# Fitting a nanobody to an ArsR-type protein

A tyrosine on a loop of the target, an HTH arsR-type domain-containing protein, sits at the center of this site. The binder is a nanobody, numbered sequentially along its chain rather than by an antibody scheme.

Target sequence: MNEILEQTLAALADPNRRRVIELLCDQPYTAGELAREIGLSPAALSRHLRVLKSIGMIAEVPLYSDARLRAYALRPQPMADLKTWVTNNEERWTRQMETLARRATSGS

Starting binder: QVQLVEYGGGSVQAGGYLRLSCVASGSISSIIEMGWYRQAPGKERELVASIVSPRRIYYADSVKGRFTISRDNAKNTVYLQMNSLKPEDTAVYYCAALVLGPEPTDYWGQGTQVTVSS

In silico complex, binder last:
């Protein structure tokens, strides 16, 4: 399995990083807004955002109103890769269950 | 790729009102912020209003209390309601969208003229 998938799974193991992702599914947020929503200090949140940004799960963009103010938004690719992995393994399991069912009826 | 088309420009008397709209199409789920800029002849383009979310809206001091930005997600449209218009509001108004693609990218409409007569 590729390096990006491994990094995505590792990032999502942390409950605070999962909460960041869940909030960003709804809309972009600044770091200050995320800290308030999650209840983290700015320093603790900053570490989580660096992890998510470094693996390409989120991006930071400057806002029109103040170029020093950054909004965070989800990038779609790591989540799409995770979805593909889950879907592929679920399909493999389903095919195995169908094969076992057919063999049970023919094994007398 | 995002395409922006402005509507609603025109001429009005001072004290009048106009409503601009900007319809976005294309990869609109990647739009981070939308805004309205204006440029009067001989002046630099300036940010008038912008919206990231219902809780994060910006207005330039010169338009606070007179202009309202809003977004209709169902129609992929951002609006600028311009009340109590003044001759100094005369400008070409541009819709802009900040889009997260492979790189953060700004997209611009072609602009719509607003003229306010005294």
């Amino acid at each position: 399995m590729n390096e990006i998938l491994e990094q995505t799974l590792a990032a999502l193991a942390d409950p605070n990083r999962r909460r960041v992702i869940e909030l960003l599914c709804d809309q972009p947020y600044t770091a200050g807004e995320l800290a308030r929503e999650i209840g983290l200090s700015p320093a603790a949140l900053s570490r989580h955002l660096r992890v998510l940004k470094s693996i390409g799960m989120i991006a930071e963009v400057p806002l029109y109103s103040d170029a020093r103010l950054r909004a965070y938004a989800l990038r779609p690719q790591p989540m799409a890769d995770l979805k593909t992995w889950v879907t592929n393994n679920e399909e493999r399991w389903t095919r195995q269950m169908e094969t076992l069912a057919r063999r049970a009826t023919s094994g007398s | 790729q995002v395409q922006l088309v402005e509507y609603g420009g025109g001429s009005v008397q001072a004290g009048g009102y106009l409503r601009l709209s900007c319809v976005a199409s294309g990869s609109i789920s990647s739009i981070i912020e939308m805004g309205w800029y204006r440029q009067a002849p001989g002046k630099e383009r300036e940010l008038v209003a912008s919206i990231v979310s219902p809780r994060r809206i910006y207005y330039a001091d010169s338009v606070k209390g007179r202009f309202t930005i809003s977004r209709d997600n169902a129609k992929n449209t951002v609006y600028l309601q311009m009340n109590s218009l003044k001759p100094e509001d005369t400008a070409v108004y541009y819709c802009a969208a900040l889009v997260l693609g492979p790189e953060p990218t700004d997209y611009w409409g072609q602009g719509t003229q607003v003229t306010v007569s005294s």

The tyrosine is the target's Y64, which the starting binder surrounds with framework and CDR residues. Nearby on the target lie strand residues A59, V61 and A73, and loop residues Q27, P28 and R75. All structures and outcomes here are computed, not measured in an assay.

Each step alters the reference, meaning the best design so far, and only an improvement replaces it. Substitutions are always in the binder, and the residues they contact are always the target's.

## Step 1

The substitutions are M to V at position 34 in CDR1, and G to R at 101 and P to R at 102 in CDR3. M34 grazes Y64, G101 makes a backbone hydrogen bond to R75, and P102 brushes R75. Would these changes hurt predicted binding?

No, they should help greatly, and all three enter the reference. V34 still only grazes Y64, but both arginines make backbone hydrogen bonds to R75. Elsewhere, the binder's E33 gains a bond to the target's S65 backbone, L98 moves from V61 to L63, and L100 reaches V61. A better-seated CDR3 may outweigh the like charges of R102 and R75, though no single substitution can take the credit.

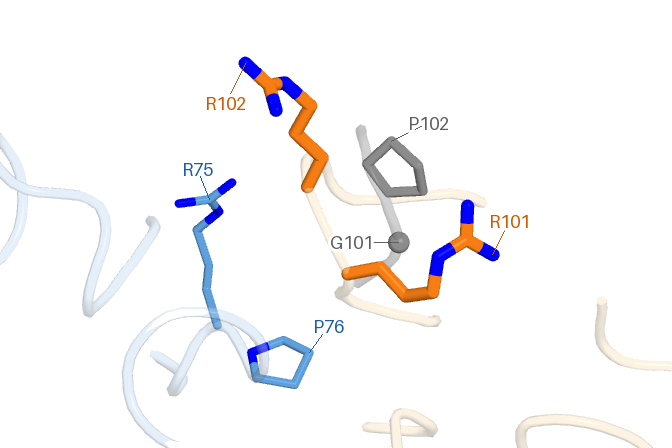
G to R at 101 and P to R at 102 near the target's R75 and P76, with old side chains gray, new ones orange and target residues blue. Each close-up shows one of several predicted models, with close polar atoms joined by dashes; a bond that most other predictions lack is treated as absent in the text.

## Step 2

In CDR3, R goes to G at position 101, R to D at 102, and D to P at 106. Both arginines bond to R75 through the backbone, while D106 packs against Y64 and hydrogen-bonds to it. Does this disrupt the modelled association?

Yes, predicted association is severely disrupted. D102 forms a salt bridge with R75, but P106 hardly reaches Y64, and the binder's Y37 and A96 lose that ring too. The charge pair apparently cannot repay a looser hold on the tyrosine.

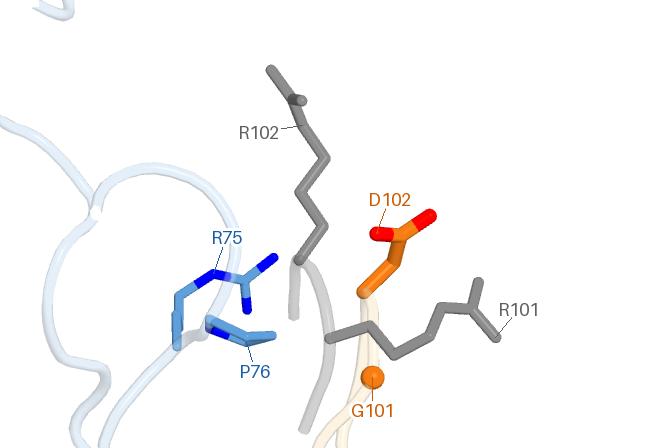
R to G at 101 and R to D at 102, beside the target's R75 and P76.

## Step 3

The substitutions are S to D at position 50 and R to S at 56 in CDR2, plus D to Y at 106. S50 skims Y64 and S65, R56 packs against L63 and forms a salt bridge with the target's E33, and D106 bonds to Y64. Does this variant enhance predicted binding?

No, it sharply reduces it. No reliable pose emerges, so any explanation is tentative: a new charge and a bulky ring may both be awkward so close to Y64.

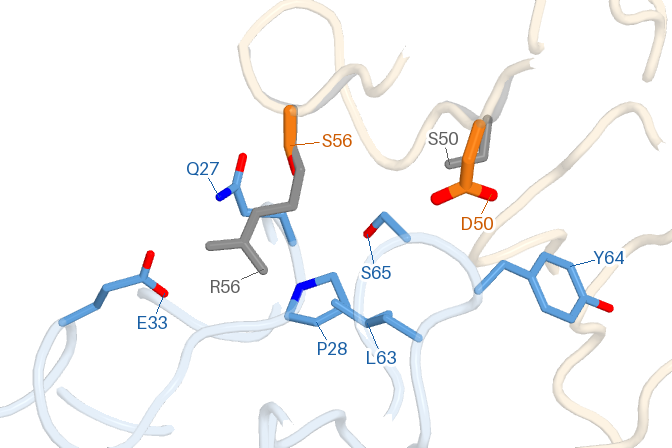
R to S at 56 and S to D at 50, laid onto the earlier pose near the target's E33, L63, Y64 and S65.

## Step 4

Here E goes to N at position 33 in CDR1, R to K at 102, and D to S at 106. The binder's E33 lies against L63 and Y64 and bonds to the backbone of Y64 and S65. R102 bonds to R75, and D106 to Y64. Is this a stronger or a weaker candidate?

Much weaker, the prediction says. K102 keeps its backbone bond, but N33 bonds only to the L63 backbone and S106 has no stable contact. Framework residues Y37 and L47 also leave Y64, suggesting that the pocket around it comes apart.

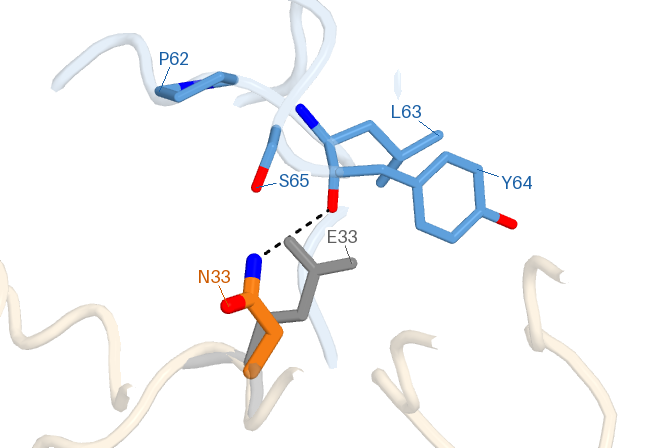
E to N at 33, beside the target's L63, Y64 and S65.

## Step 5

The substitutions are S to Y at position 29 in CDR1, R to I at 101, and R to P at 102. S29 has no lasting contact, and the arginines bond to R75. Does predicted affinity improve?

No, it drops steeply. P102 retains a backbone bond to R75, but neither Y29 nor I101 settles on the target. The binder's L98, L100 and P104 each lose a packing contact, so a branched residue followed by proline may distort CDR3.

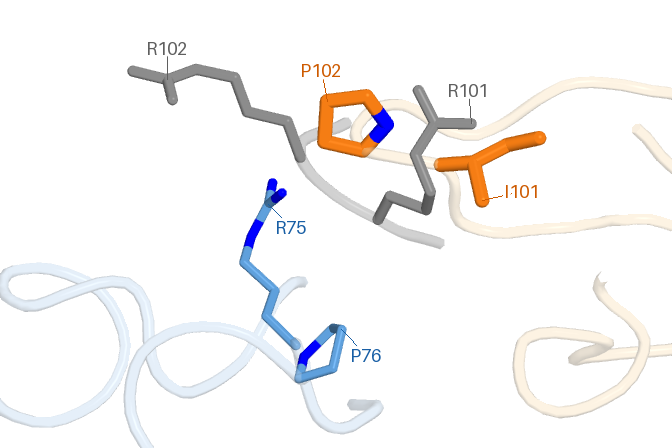
R to I at 101 and R to P at 102, near the target's R75 and P76.

## Step 6

This step takes Y to F at position 58 in CDR2, and A to L at 96 and L to V at 100 in CDR3. Y58 rests on S65, A96 on Y64, and L100 on A59, V61, A73 and R75. Would this hurt how the binder sticks?

Yes, it is predicted to hurt badly, leaving no trustworthy pose. Leucine may crowd Y64 where alanine fits, and valine may be too short to span the strand surface.

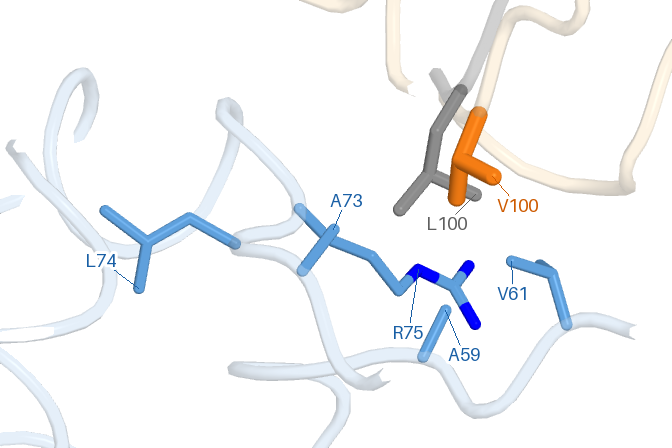
L to V at 100, by the target's A59, V61, A73 and R75.

## Step 7

The substitutions are E to V at position 33 and R to K at 56. The binder's E33 bonds to the backbone of Y64 and S65, while R56 touches L63 and pairs with the target's E33. Is the modelled association disrupted?

Yes, predicted association weakens. K56 preserves the salt bridge and adds a bond to the P28 backbone, while V33 merely packs against Y64. Valine's side chain cannot hydrogen-bond, which makes position 33 the likelier cause.

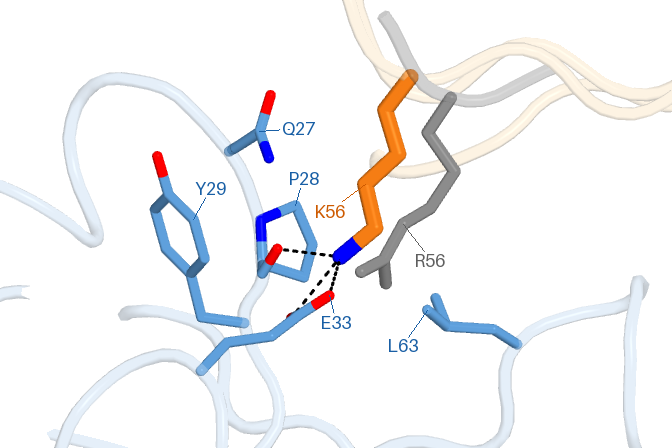
R to K at 56, near the target's P28, E33 and L63.

## Step 8

In CDR3, L goes to P at position 98, L to F at 100, and D to P at 106. L98 lies against L63 and Y64 and makes a backbone bond to Y64. L100 covers the strand surface, and D106 bonds to Y64. Is binding enhanced?

No, predicted binding falls heavily, and the pose is uncertain. Proline lacks a backbone NH and restricts the chain, so two of them may spoil the fit around Y64. Phenylalanine may also be too large at 100.

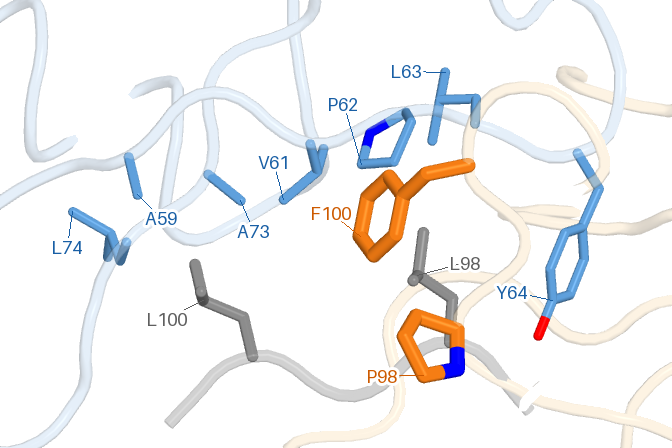
L to F at 100 and L to P at 98, laid onto the earlier pose near the target's V61, L63, Y64 and A73.

## Step 9

The substitutions are S to Y at position 53 in CDR2 and D to S at 106. S53 touches and hydrogen-bonds to Q27, as D106 does to Y64. Would this candidate be stronger or weaker?

Neither; it is predicted to be about equivalent, so the reference stays. Y53 only skims D26, Q27 and P28, while S106 keeps a hydrogen bond to Y64, unlike in step 4. The Q27 bond looks dispensable, and a small polar residue can apparently serve at 106.

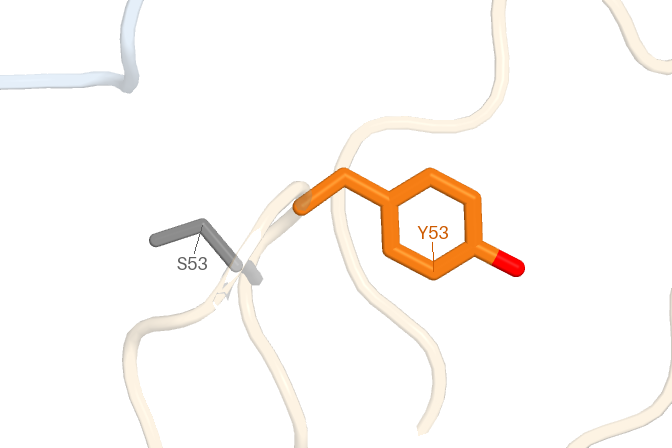
S to Y at 53, with the old binder laid onto the new pose and no target residue close enough to draw.

## Step 10

Here R goes to I at position 56 and D to Y at 106. R56 contacts L63 and the target's E33, and D106 bonds to Y64. Does affinity improve in the model?

No, predicted affinity declines sharply. I56 packs against the target's T30 and E33 with no salt bridge. Y106 touches Y64 without bonding, and the binder's L47 and A96 lose that ring. Trading polar contacts for bulk seems to unseat the tyrosine.

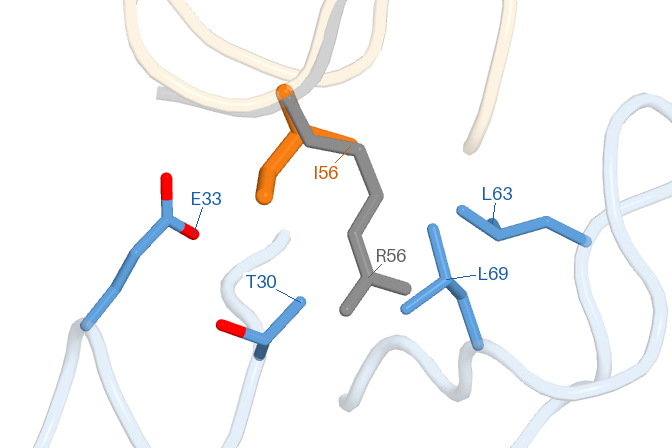
R to I at 56 near the target's T30 and E33, with the old binder laid onto the new pose.

## Step 11

The substitutions are I to R at position 32, V to N at 34, and Y to P at 58. I32 rests on P28 and A73, V34 grazes Y64, and Y58 rests on S65. Would they harm binding?

Yes, the predicted harm is large, and no dependable pose appears. Arginine plausibly suits the nonpolar patch poorly, while asparagine and proline could disturb the nanobody's own fold.

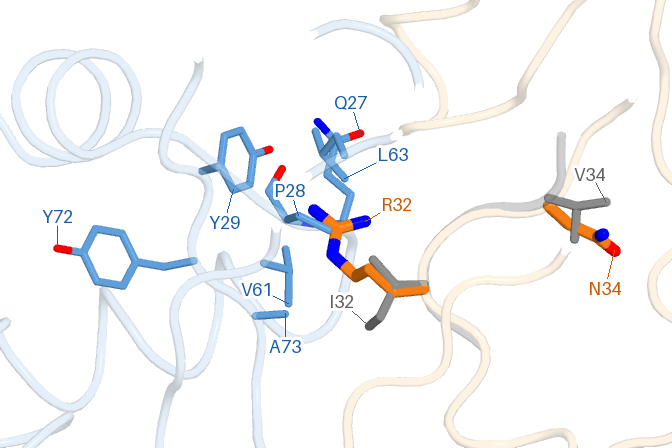
I to R at 32 and V to N at 34, laid onto the earlier pose near the target's P28, V61 and A73.

## Step 12

In CDR3, R goes to N at position 101 and P to M at 104. R101 makes a backbone bond to R75, and P104 lies against V61 and P62. Does this disrupt association?

Yes, the modelled association suffers greatly. N101 keeps the bond, but M104 touches only V61. The binder's L100 loses V61, and D106 loses its bond to Y64. Proline's rigidity may be what holds these neighbors in place.

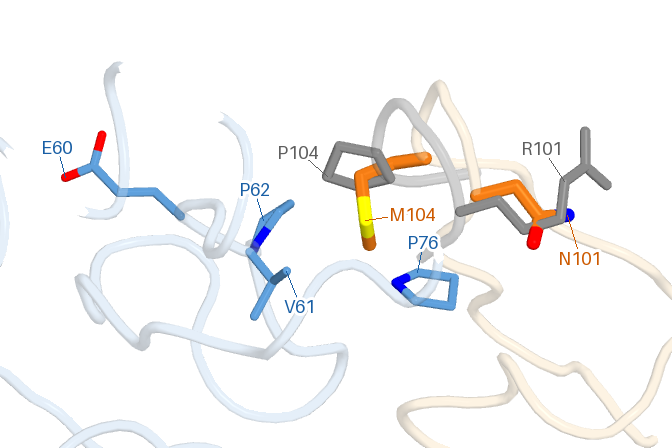
P to M at 104 and R to N at 101, near the target's V61, P62 and P76.

## Step 13

The substitutions are Y to N at position 58, R to P at 101, and D to V at 106. The old residues contact S65, R75 and Y64, respectively. Does this variant enhance binding?

No, predicted binding is reduced, and the pose shifts. N58 makes no steady contact, P101 only brushes R75, and V106 packs against Y64 without bonding. The binder's W108 reaches Y64 as its E33 and L47 stop packing there, which apparently does not make up for the lost hydrogen bonds.

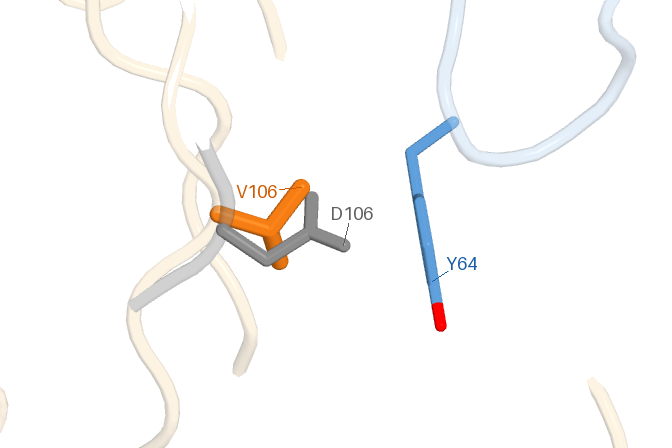
D to V at 106 beside the target's Y64, with the old binder laid onto the new pose.

## Step 14

This step takes L to Y at position 100 and R to D at 102. L100 spans A59, V61, A73 and R75, while R102 bonds to R75 with their like charges close together. Is the candidate stronger or weaker?

Far weaker by prediction, with no credible pose. Tyrosine may overfill the space that leucine fits. As in step 2, offering R75 an opposite charge does not rescue the variant.

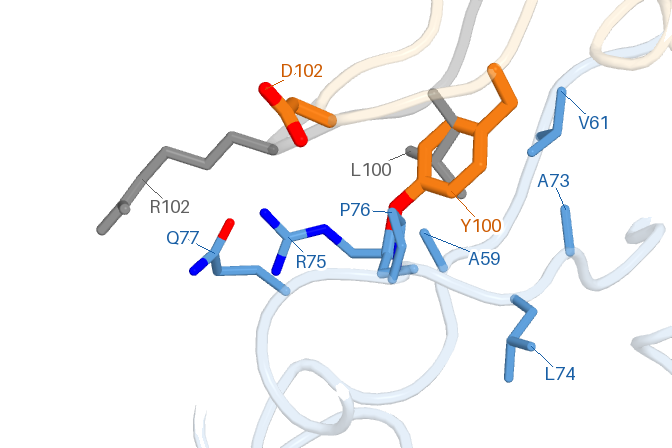
L to Y at 100 and R to D at 102, near the target's A59, V61, A73 and R75.

## Step 15

The substitutions are G to A at position 35 in CDR1 and R to S at 56. G35 just brushes Y64, and R56 contacts L63 and the target's E33. Does affinity rise?

No, it is expected to fall a long way. A35 packs against Y64, and S56 hydrogen-bonds to the target's E33. However, the binder's A96 loses Y64, and its own E33 loses the S65 backbone bond. Even one methyl group may crowd the pocket, though losing arginine could matter too.

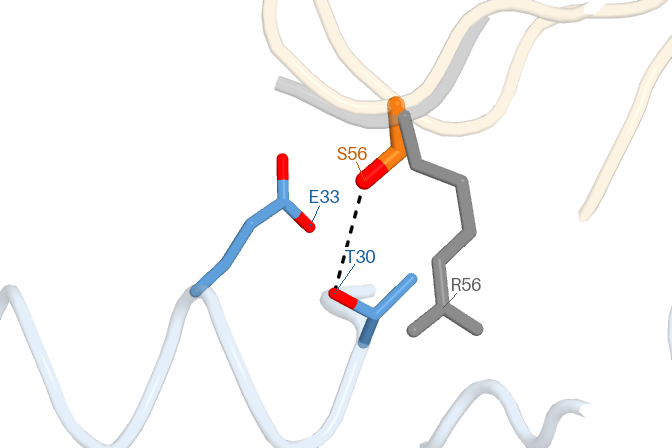
R to S at 56 near the target's T30 and E33, with the old binder laid onto the new pose.

## Step 16

In CDR2, V goes to I at position 52 and S to T at 53. V52 rests on P28, and S53 touches and bonds to Q27. Would this hurt predicted binding?

No, it should help, and both substitutions join the reference. I52 packs against L63, T53 only skims D26 and Q27, and the binder's R56 loses its salt bridge. The longer nonpolar side chain at 52 may fit well enough to outweigh those polar losses.

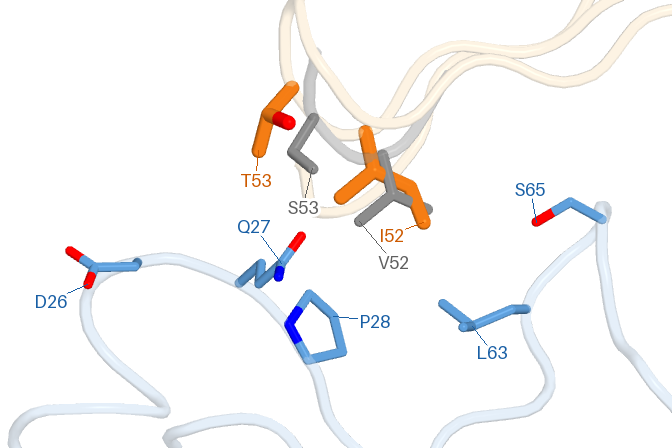
V to I at 52 and S to T at 53, near the target's Q27, P28 and L63.

## Step 17

The substitutions are S to G at position 50 and A to V at 97 in CDR3. S50 grazes S65, and A97 makes a backbone bond to Y64. Is association disrupted?

Yes, it is weaker in the model. V97 keeps the bond, G50 has no stable contact, and the binder's E33 stops packing against L63. These small contact changes do little to explain the decline.

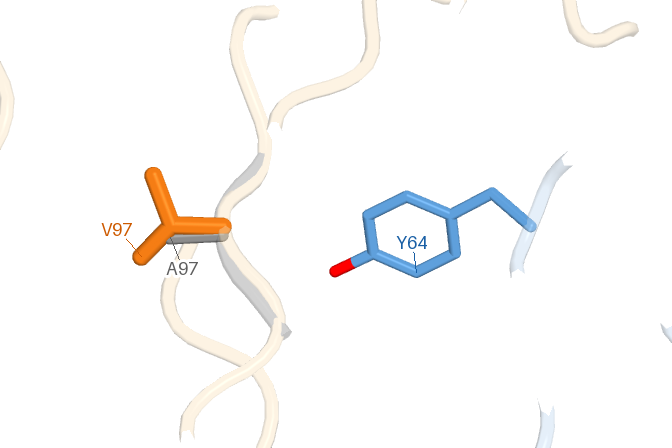
A to V at 97, beside the target's Y64.

## Step 18

Here S goes to Y at position 29 and A to Y at 97. S29 has no lasting contact, and A97 makes a backbone bond to Y64. Is binding enhanced?

Yes, predicted binding improves, and both tyrosines enter the reference. Y97 keeps the backbone bond, and Y29 packs against P76. An aromatic ring on proline is a plausible gain, but Y29 finds no partner in step 5, so it may depend on Y97 or other surrounding residues.

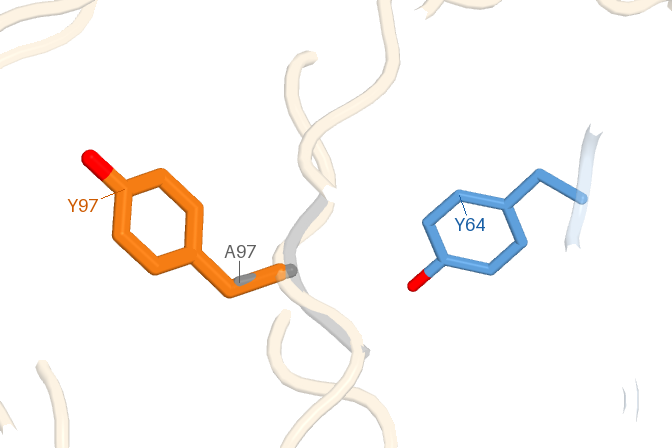
A to Y at 97, beside the target's Y64.

## What this target wants

The best design combines steps 1, 16 and 18. It has a confidently modelled interface and is predicted to bind far better than the start.

Final binder: QVQLVEYGGGSVQAGGYLRLSCVASGSIYSIIEVGWYRQAPGKERELVASIITPRRIYYADSVKGRFTISRDNAKNTVYLQMNSLKPEDTAVYYCAYLVLRREPTDYWGQGTQVTVSS

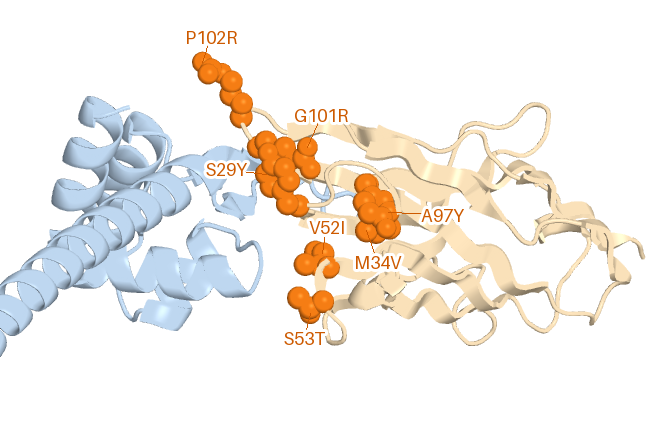
The final complex, with the target pale blue, the binder pale orange and side chains that differ from the start as orange spheres.

Because substitutions come in groups, these preferences are inferences. Above all, the predictions favor a snug pocket for the target's Y64, lined by the binder's Y37, L47, A96 and L98, with backbone bonds from 97 and 98. They favor glutamate at 33 to bond with the Y64 and S65 backbone, tyrosine at 58 against S65, and a small hydrogen-bonding residue such as aspartate at 106.

Along the target's strands, they favor leucine at 100 and proline at 104, with arginines at 101 and 102 making backbone bonds to R75. At the rim, they favor isoleucine at 52 against P28 and L63, and tyrosine at 29 against P76, accompanied by tyrosine at 97. Arginine remains at 56, finally bonding to Q27 and the P28 backbone, while position 53 seems tolerant.

The predictions argue against added bulk at 35, 96 or 106, valine or an aromatic ring at 100, new prolines in CDR3, and pursuing a salt bridge to R75 at the expense of the fit around Y64.